The target, a YlxR family protein from a Chloroflexota bacterium: MVRVVRTPAREVLFDMTGRLAGRGAYLCADGSCWTLALKKSALERALDVPLPAALRDQLQQGDPTQIQGGPHGT

The starting binder, a nanobody: QVQLQESGGGLVQAGGSLRLSCAASGSIGRIYFMDWDRQAPGKQRELVATIYSSGSTDYADSVKGRFTISRDNAKNTVYLQMNSLKPEDTAVYYCNAGVVSSRLIVTPYWGQGTQVTVSS

Backbone model:
Amino acid sequence: MVRVVRTPAREVLFDMTGRLAGRGAYLCADGSCWTLALKKSALERALDVPLPAALRDQLQQGDPTQIQGGPHGT
Amino acid sequence: QVQLQESGGGLVQAGGSLRLSCAASGSIGRIYFMDWDRQAPGKQRELVATIYSSGSTDYADSVKGRFTISRDNAKNTVYLQMNSLKPEDTAVYYCNAGVVSSRLIVTPYWGQGTQVTVSS
């Protein structure tokens, strides 16, 4: 799972630290859920914010290697 | 890509003061936050203080009023001013930075740690 955070400044970021302040939601790390999450507006509902275009474009590309996750990244 | 170097640790008597520094270098993107953690022997690592890019700060209850985190943006350096030191502040102090990449990913980087020893 990868954490996505809406910060108090209303930025939406992938949080690999676990320490960003704000409202969080989780996505699958392997990208398998991204198309459905976009179709359902799941992040927008969970974070109570419109999804930024840059983030939407990243999820539409469907490339989980752009987001480092898990305990070992070989 | 990002290297963090702590300095300023040492041996100090109770009631004394120390100032820790953490300099960030390398392929620095946007730093979203920097923290100080500490780990005493036989204890879990604990978050001591955080400074965000906004300038907002947050402190552990055990250090409020005694420790102050600050930042020099021009040097990409964060400081921890530690006053009224107590023996229970004895620990290895670690610097951590959350760095934002061009892909909107915030990645943690850790320093090597610096020893602070407070004698009674």

The site centres on a target strand carrying Glu11, Leu13 and Phe14, and the following loop from Met16 to Ala21. Helical target residues Gln58, Gln66 and Ile67 lie alongside. The binder's CDR3 pairs with the strand through backbone hydrogen bonds, while CDR1 and the framework surround target Arg19.

Numbering is sequential along each chain, with no antibody scheme, and all mutations are in the binder. Every structure and binding effect here comes from computation rather than measurement.

Q: In CDR3, Leu104 touches target Leu13 and shares a backbone hydrogen bond with Phe14, while binder Ile105 rests on target Phe14, Met16 and Ile67. How do L104D and I105T affect recognition?

A: Predicted recognition suffers, so the starting design remains the current lead. Both new residues keep the same partners, but polar side chains probably suit this greasy surface less well.

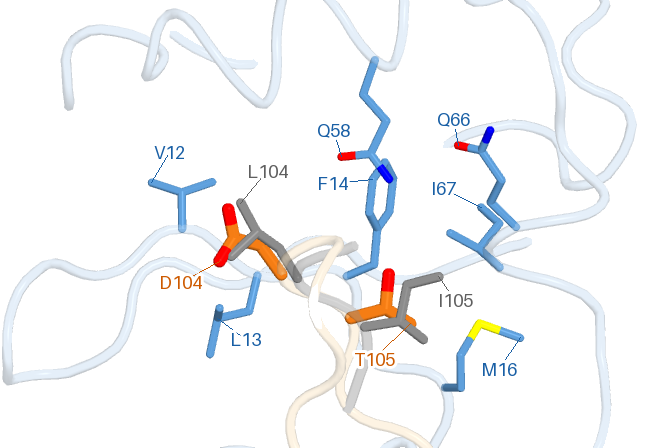
L104D and I105T, with old side chains gray, new ones orange, and target residues including Leu13, Phe14 and Met16 blue. These views use one predicted model apiece and draw its polar contacts as dashes; the text goes by what most predictions agree on, which may be fewer bonds.

Q: Binder Tyr32 lies against target Thr7, Leu13 and Leu20, and binder Pro108 against target Met16 and Thr17. Give me a call on Y32F with P108M: keep, cut, or indifferent?

A: Cut; computed binding worsens sharply. No reliable bound arrangement emerges, leaving it unclear whether the tyrosine's hydroxyl or the proline's rigidity is missed.

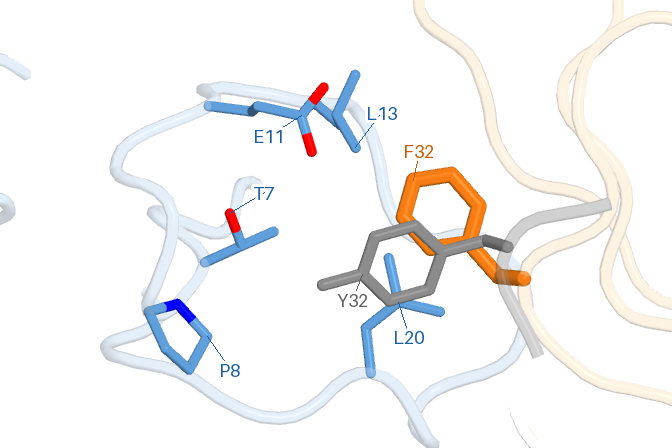
Y32F beside target Thr7, Leu13 and Leu20.

Q: Y32I and I105G shrink two binder residues, the first touching target Thr7, Leu13 and Leu20, the second Phe14, Met16 and Ile67. What is the predicted binding consequence?

A: Decline. Ile32 holds only target Leu20, and Gly105 just grazes target Phe14. Binder Leu104 picks up target Ala54 and Leu55, apparently too little to replace the lost hydrophobic packing.

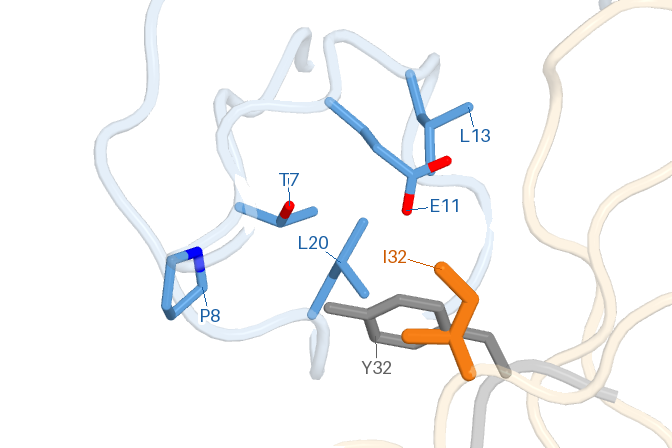
Y32I with target Thr7, Leu13 and Leu20.

Q: Binder Asp35 forms a salt bridge with target Arg19, which binder Asn96 only brushes. Could you help me understand the effect of D35K with N96Q?

A: Modelled recognition suffers badly, and the binder cannot be placed with confidence. Putting a positive lysine beside that arginine is a plausible cause, though N96Q may contribute.

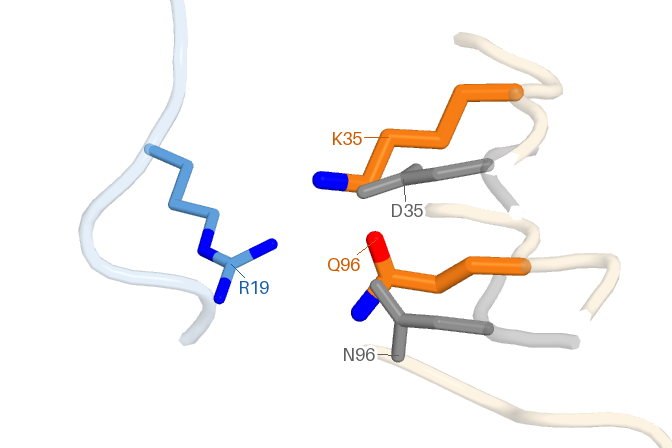
D35K and N96Q around target Arg19.

Q: Binder Arg103 hydrogen-bonds to target Gln58 and Gln66, and its neighbour Leu104 meets target Leu13 and Phe14. R103T with L104G: keep, cut, or indifferent?

A: Indifferent; predicted binding is about flat, and the current lead stays. Thr103 has no lasting contact, while Gly104 retains the backbone bond to target Phe14. The backbone seems to matter more here than either side chain.

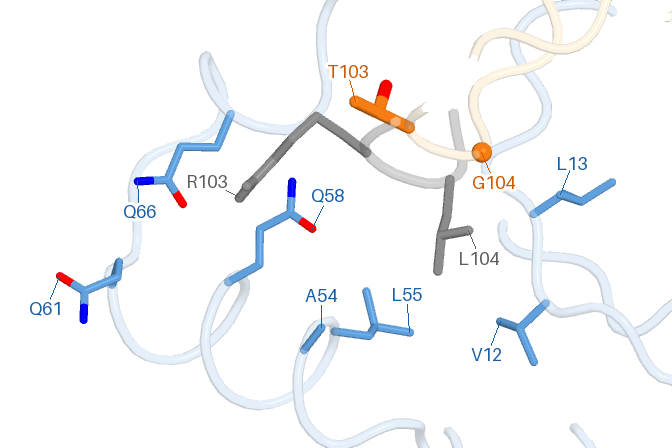
R103T and L104G near target Leu13, Gln58 and Gln66.

Q: L104P and I105Q replace the leucine that meets target Leu13 and Phe14 and the isoleucine that covers Phe14, Met16 and Ile67. What word describes the expected effect on binding?

A: Decline, and a large one, with no dependable complex. Proline lacks a backbone NH and may disrupt strand pairing, while glutamine brings a polar group to a hydrophobic patch.

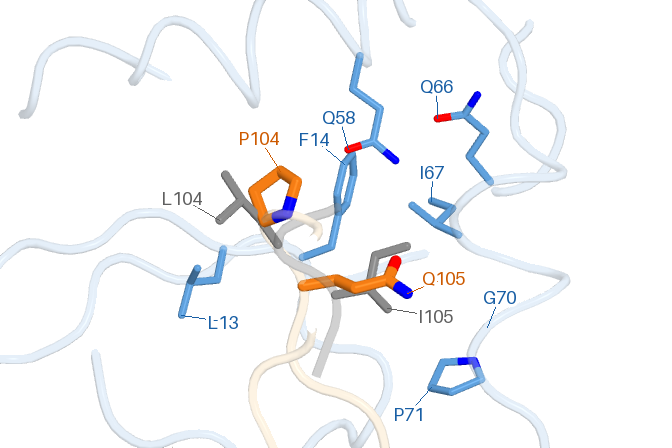
L104P and I105Q alongside target Leu13, Phe14 and Ile67.

Q: Binder Arg30 pairs its charge with target Glu11, and binder Pro108 sits on target Met16 and Thr17. What happens to recognition with R30I and P108L?

A: It is predicted to suffer greatly, and the binder's position becomes uncertain. Losing the salt bridge, loosening CDR3, or both could be responsible.

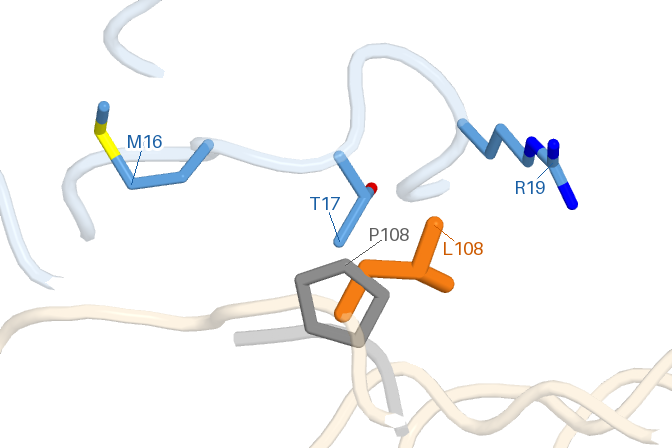
P108L beside target Met16, Thr17 and Arg19.

Q: Binder Val106 nestles among target Leu13, Thr17 and Leu20, with backbone bonds to Phe14 and Met16. Binder Thr107 skims target Met16 and Thr17. What is your call on V106L with T107I?

A: Cut; modelled binding is far worse, with no convincing placement. A longer side chain at 106 might pry the paired backbones apart, but the two mutations cannot be separated.

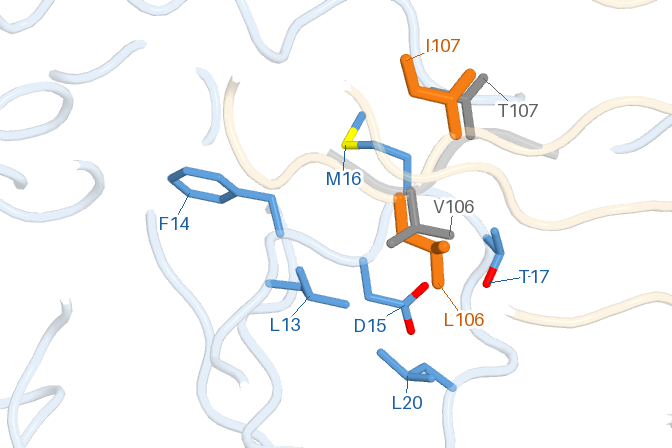
V106L and T107I with target Leu13, Phe14, Met16 and Leu20.

Q: Binder Phe33 leans on target Thr17, Arg19 and Leu20, and binder Leu104 meets target Leu13 and Phe14. What is predicted for F33M with L104N?

A: Improvement. This variant becomes the current lead. Met33 and Asn104 keep their predecessors' partners, so the contacts do not explain the gain.

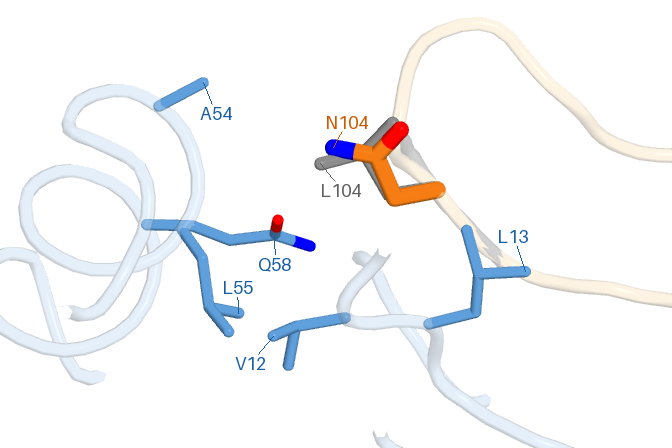
L104N near target Val12, Leu13 and Gln58.

Q: Binder Arg30 has its salt bridge to target Glu11, and binder Ile105 its seat on target Phe14, Met16 and Ile67. How does recognition respond to R30Y with I105M?

A: Computed recognition suffers. Tyr30 hardly reaches target Glu11, and binder Met33 loses target Thr17, although Met105 keeps the same neighbours. The missing charge pair is a likely contributor.

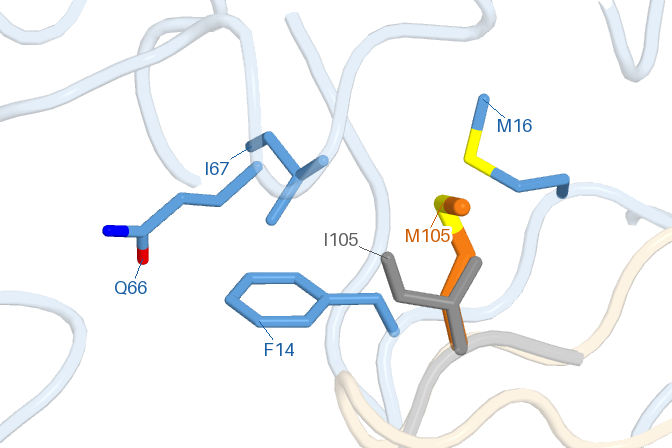
I105M among target Phe14, Met16, Gln66 and Ile67.

Q: D35I replaces the aspartate paired with target Arg19, and I105F the isoleucine on target Phe14, Met16 and Ile67. Keep, cut, or indifferent?

A: Cut; predicted binding worsens. Ile35 rests against target Arg19, Phe105 adds target Gln66, and binder Arg103 settles against target Gln58. The extra packing may not repay the lost salt bridge, or the aromatic ring may fit awkwardly.

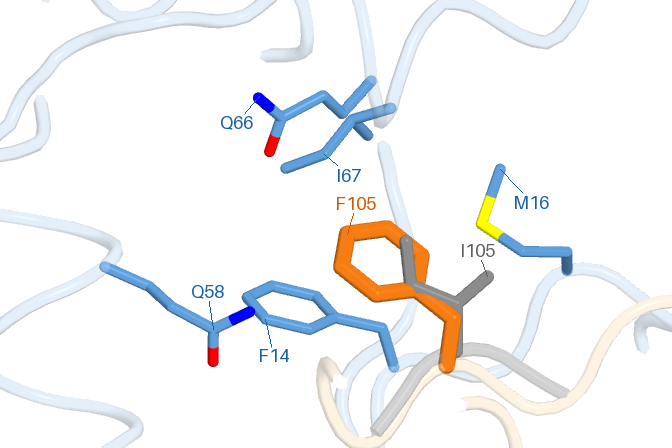
I105F with target Phe14, Met16, Gln66 and Ile67.

Q: Binder Ile105 covers target Phe14, Met16 and Ile67, and binder Pro108 touches target Met16 and Thr17. Can you sum up the modelled effect of I105T with P108L?

A: Decline. Thr105 loses target Ile67, Leu108 trades target Met16 for Arg19, and binder Thr107 moves onto Met16. Both rounds containing I105T fare worse, suggesting that this patch prefers isoleucine, though neither isolates it.

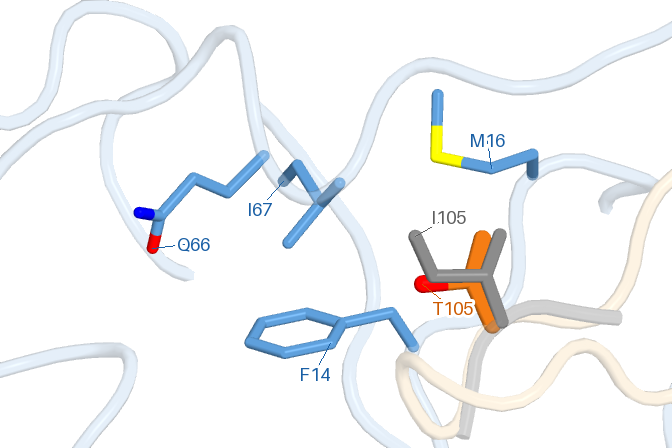
I105T facing target Phe14, Met16 and Ile67.

Q: Binder Tyr32 contacts target Thr7, Leu13 and Leu20, and binder Asp35 pairs with target Arg19. I wonder what Y32R and D35P do to recognition?

A: Predicted recognition improves, and both join the current lead. Arg32 forms a salt bridge with target Glu11, while Pro35 scarcely meets target Arg19. Binder Tyr52 gains a hydrogen bond to the Arg19 backbone and contact with target Leu20, binder Leu47 reaches Arg19, and binder Pro108 releases target Met16. The new interactions appear to outweigh those surrendered.

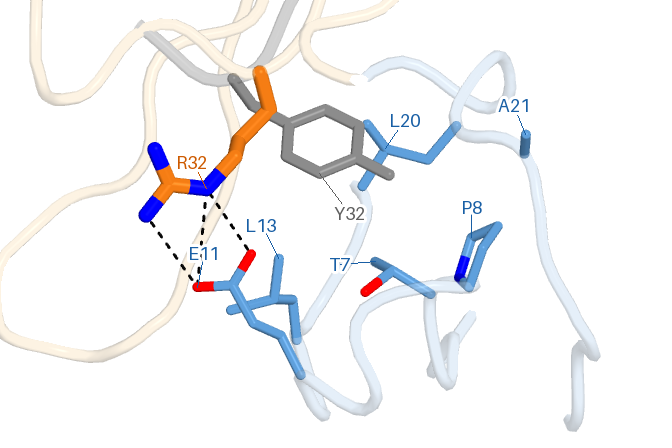
Y32R near target Thr7, Glu11, Leu13 and Leu20.

Q: Binder Tyr52 now bonds to the backbone of target Arg19 and covers Leu20 and Ala21, while binder Thr107 touches target Met16. Your call on Y52T with T107A?

A: Cut; computed binding falls steeply, and no trustworthy arrangement remains. Both replacements are smaller and may fail to reach the target loop.

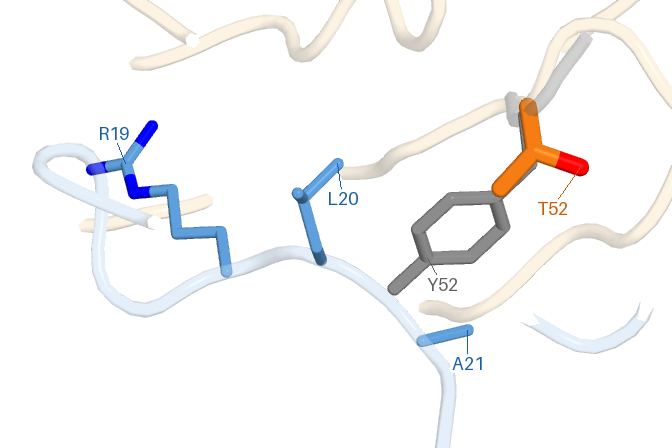
Y52T, overlaid on the earlier design's pose, with target Arg19, Leu20 and Ala21.

Q: Binder Pro35 grazes target Arg19, and binder Tyr52 engages target Arg19, Leu20 and Ala21. What binding change is expected from P35G with Y52W?

A: None, or nearly so, and the current lead is unchanged. Trp52 reproduces the tyrosine's contacts, suggesting that another large aromatic can serve. Gly35 has no stable partner, binder Met33 loses target Leu20, and binder Asn96 loses a hydrogen bond to target Arg19, at little apparent net cost.

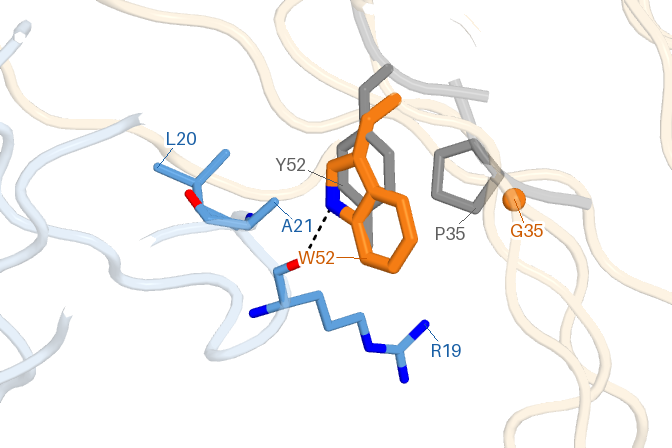
P35G and Y52W beside target Arg19, Leu20 and Ala21.

Q: Binder Arg32 holds target Glu11 in a salt bridge, and binder Pro108 rests on target Thr17. How well is the target recognised after R32I and P108T?

A: Less well, by prediction. Ile32 touches target Leu20, and Thr108 barely reaches target Thr17. Binder Arg30 takes over the salt bridge, but binder Leu47 and Tyr52 lose packing, and binder Arg45 approaches target Arg19. Repulsion between those like charges may add to the loss.

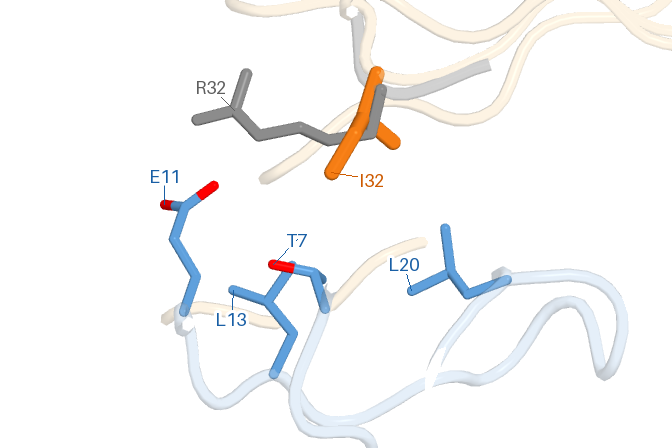
R32I with target Glu11, Leu13 and Leu20.

Q: Binder Asn104 touches target Leu13 and bonds to the Phe14 backbone, while binder Thr107 lies on target Met16. N104I with T107H: keep, cut, or indifferent?

A: Cut; expected binding is much worse, and the complex is too uncertain to read. Branching close to the backbone at 104 or a rigid ring at 107 might disturb the strand pairing.

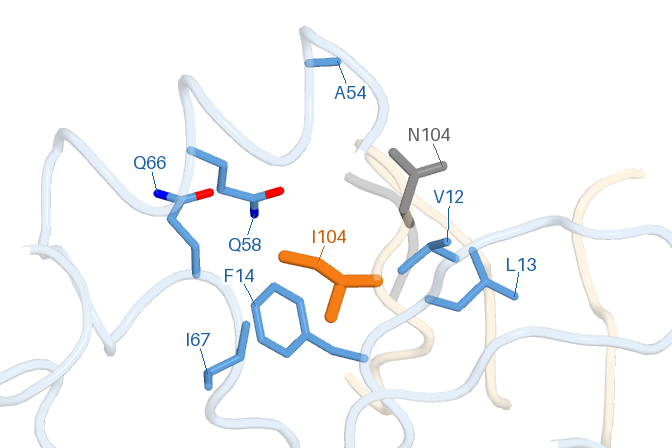
N104I near target Leu13, Phe14 and Gln58.

Q: Binder Val100 only brushes target Leu13, and binder Thr107 contacts target Met16. Which word describes the predicted consequence of V100F with T107M?

A: Improvement. Both enter the current lead. Phe100 lies against target Leu13, and Met107 spans target Met16 and Gly69. Binder Asn104 gains a hydrogen bond to target Gln58, and binder Pro108 regains target Met16. Binder Tyr52 swaps its packing for a hydrogen bond to the backbone of target Ala21, while binder Leu47 leaves target Arg19. The larger hydrophobic side chains probably fill space beside the paired strands, though neither earns the credit alone.

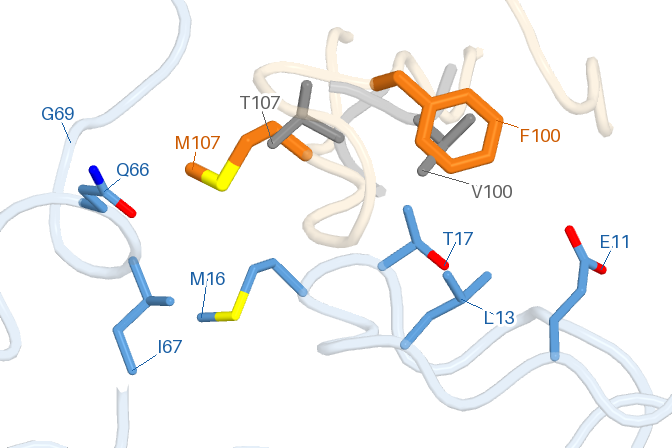
V100F and T107M with target Leu13, Met16 and Gly69.

The best design overall carries Y32R, F33M, D35P, V100F, L104N and T107M. It is predicted to bind far better than the start, with moderate confidence in the modelled interface.

Its sequence: QVQLQESGGGLVQAGGSLRLSCAASGSIGRIRMMPWDRQAPGKQRELVATIYSSGSTDYADSVKGRFTISRDNAKNTVYLQMNSLKPEDTAVYYCNAGVFSSRNIVMPYWGQGTQVTVSS

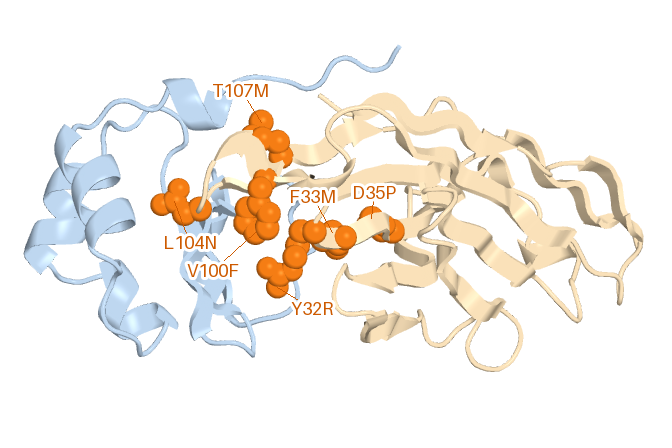
The whole final complex, with the target pale blue, the binder pale orange, and side chains that differ from the start as orange spheres.

For this target, the predictions favor a CDR3 whose positions 104 and 106 pair with the backbone of target Phe14 and Met16. Around that pairing they favor hydrophobic side chains: Phe100, Ile105, Val106, Met107 and Pro108. Position 104 accommodates asparagine, and the side chain at 103 seems dispensable.

Elsewhere they favor arginine at binder position 32 facing target Glu11, with binder Met33 and a large aromatic at 52 against the target loop. Binder Asp37 and Trp110 hold target Arg19 by charge and packing, although neither is varied.

The changes to avoid, each inferred from paired mutations, are a positive charge at 35 near target Arg19, proline at 104, and replacement of Ile105, Val106 or Pro108. Bulk alone is no guide at 107, where isoleucine and histidine appear in variants predicted to be far worse, while flexible methionine appears in the best.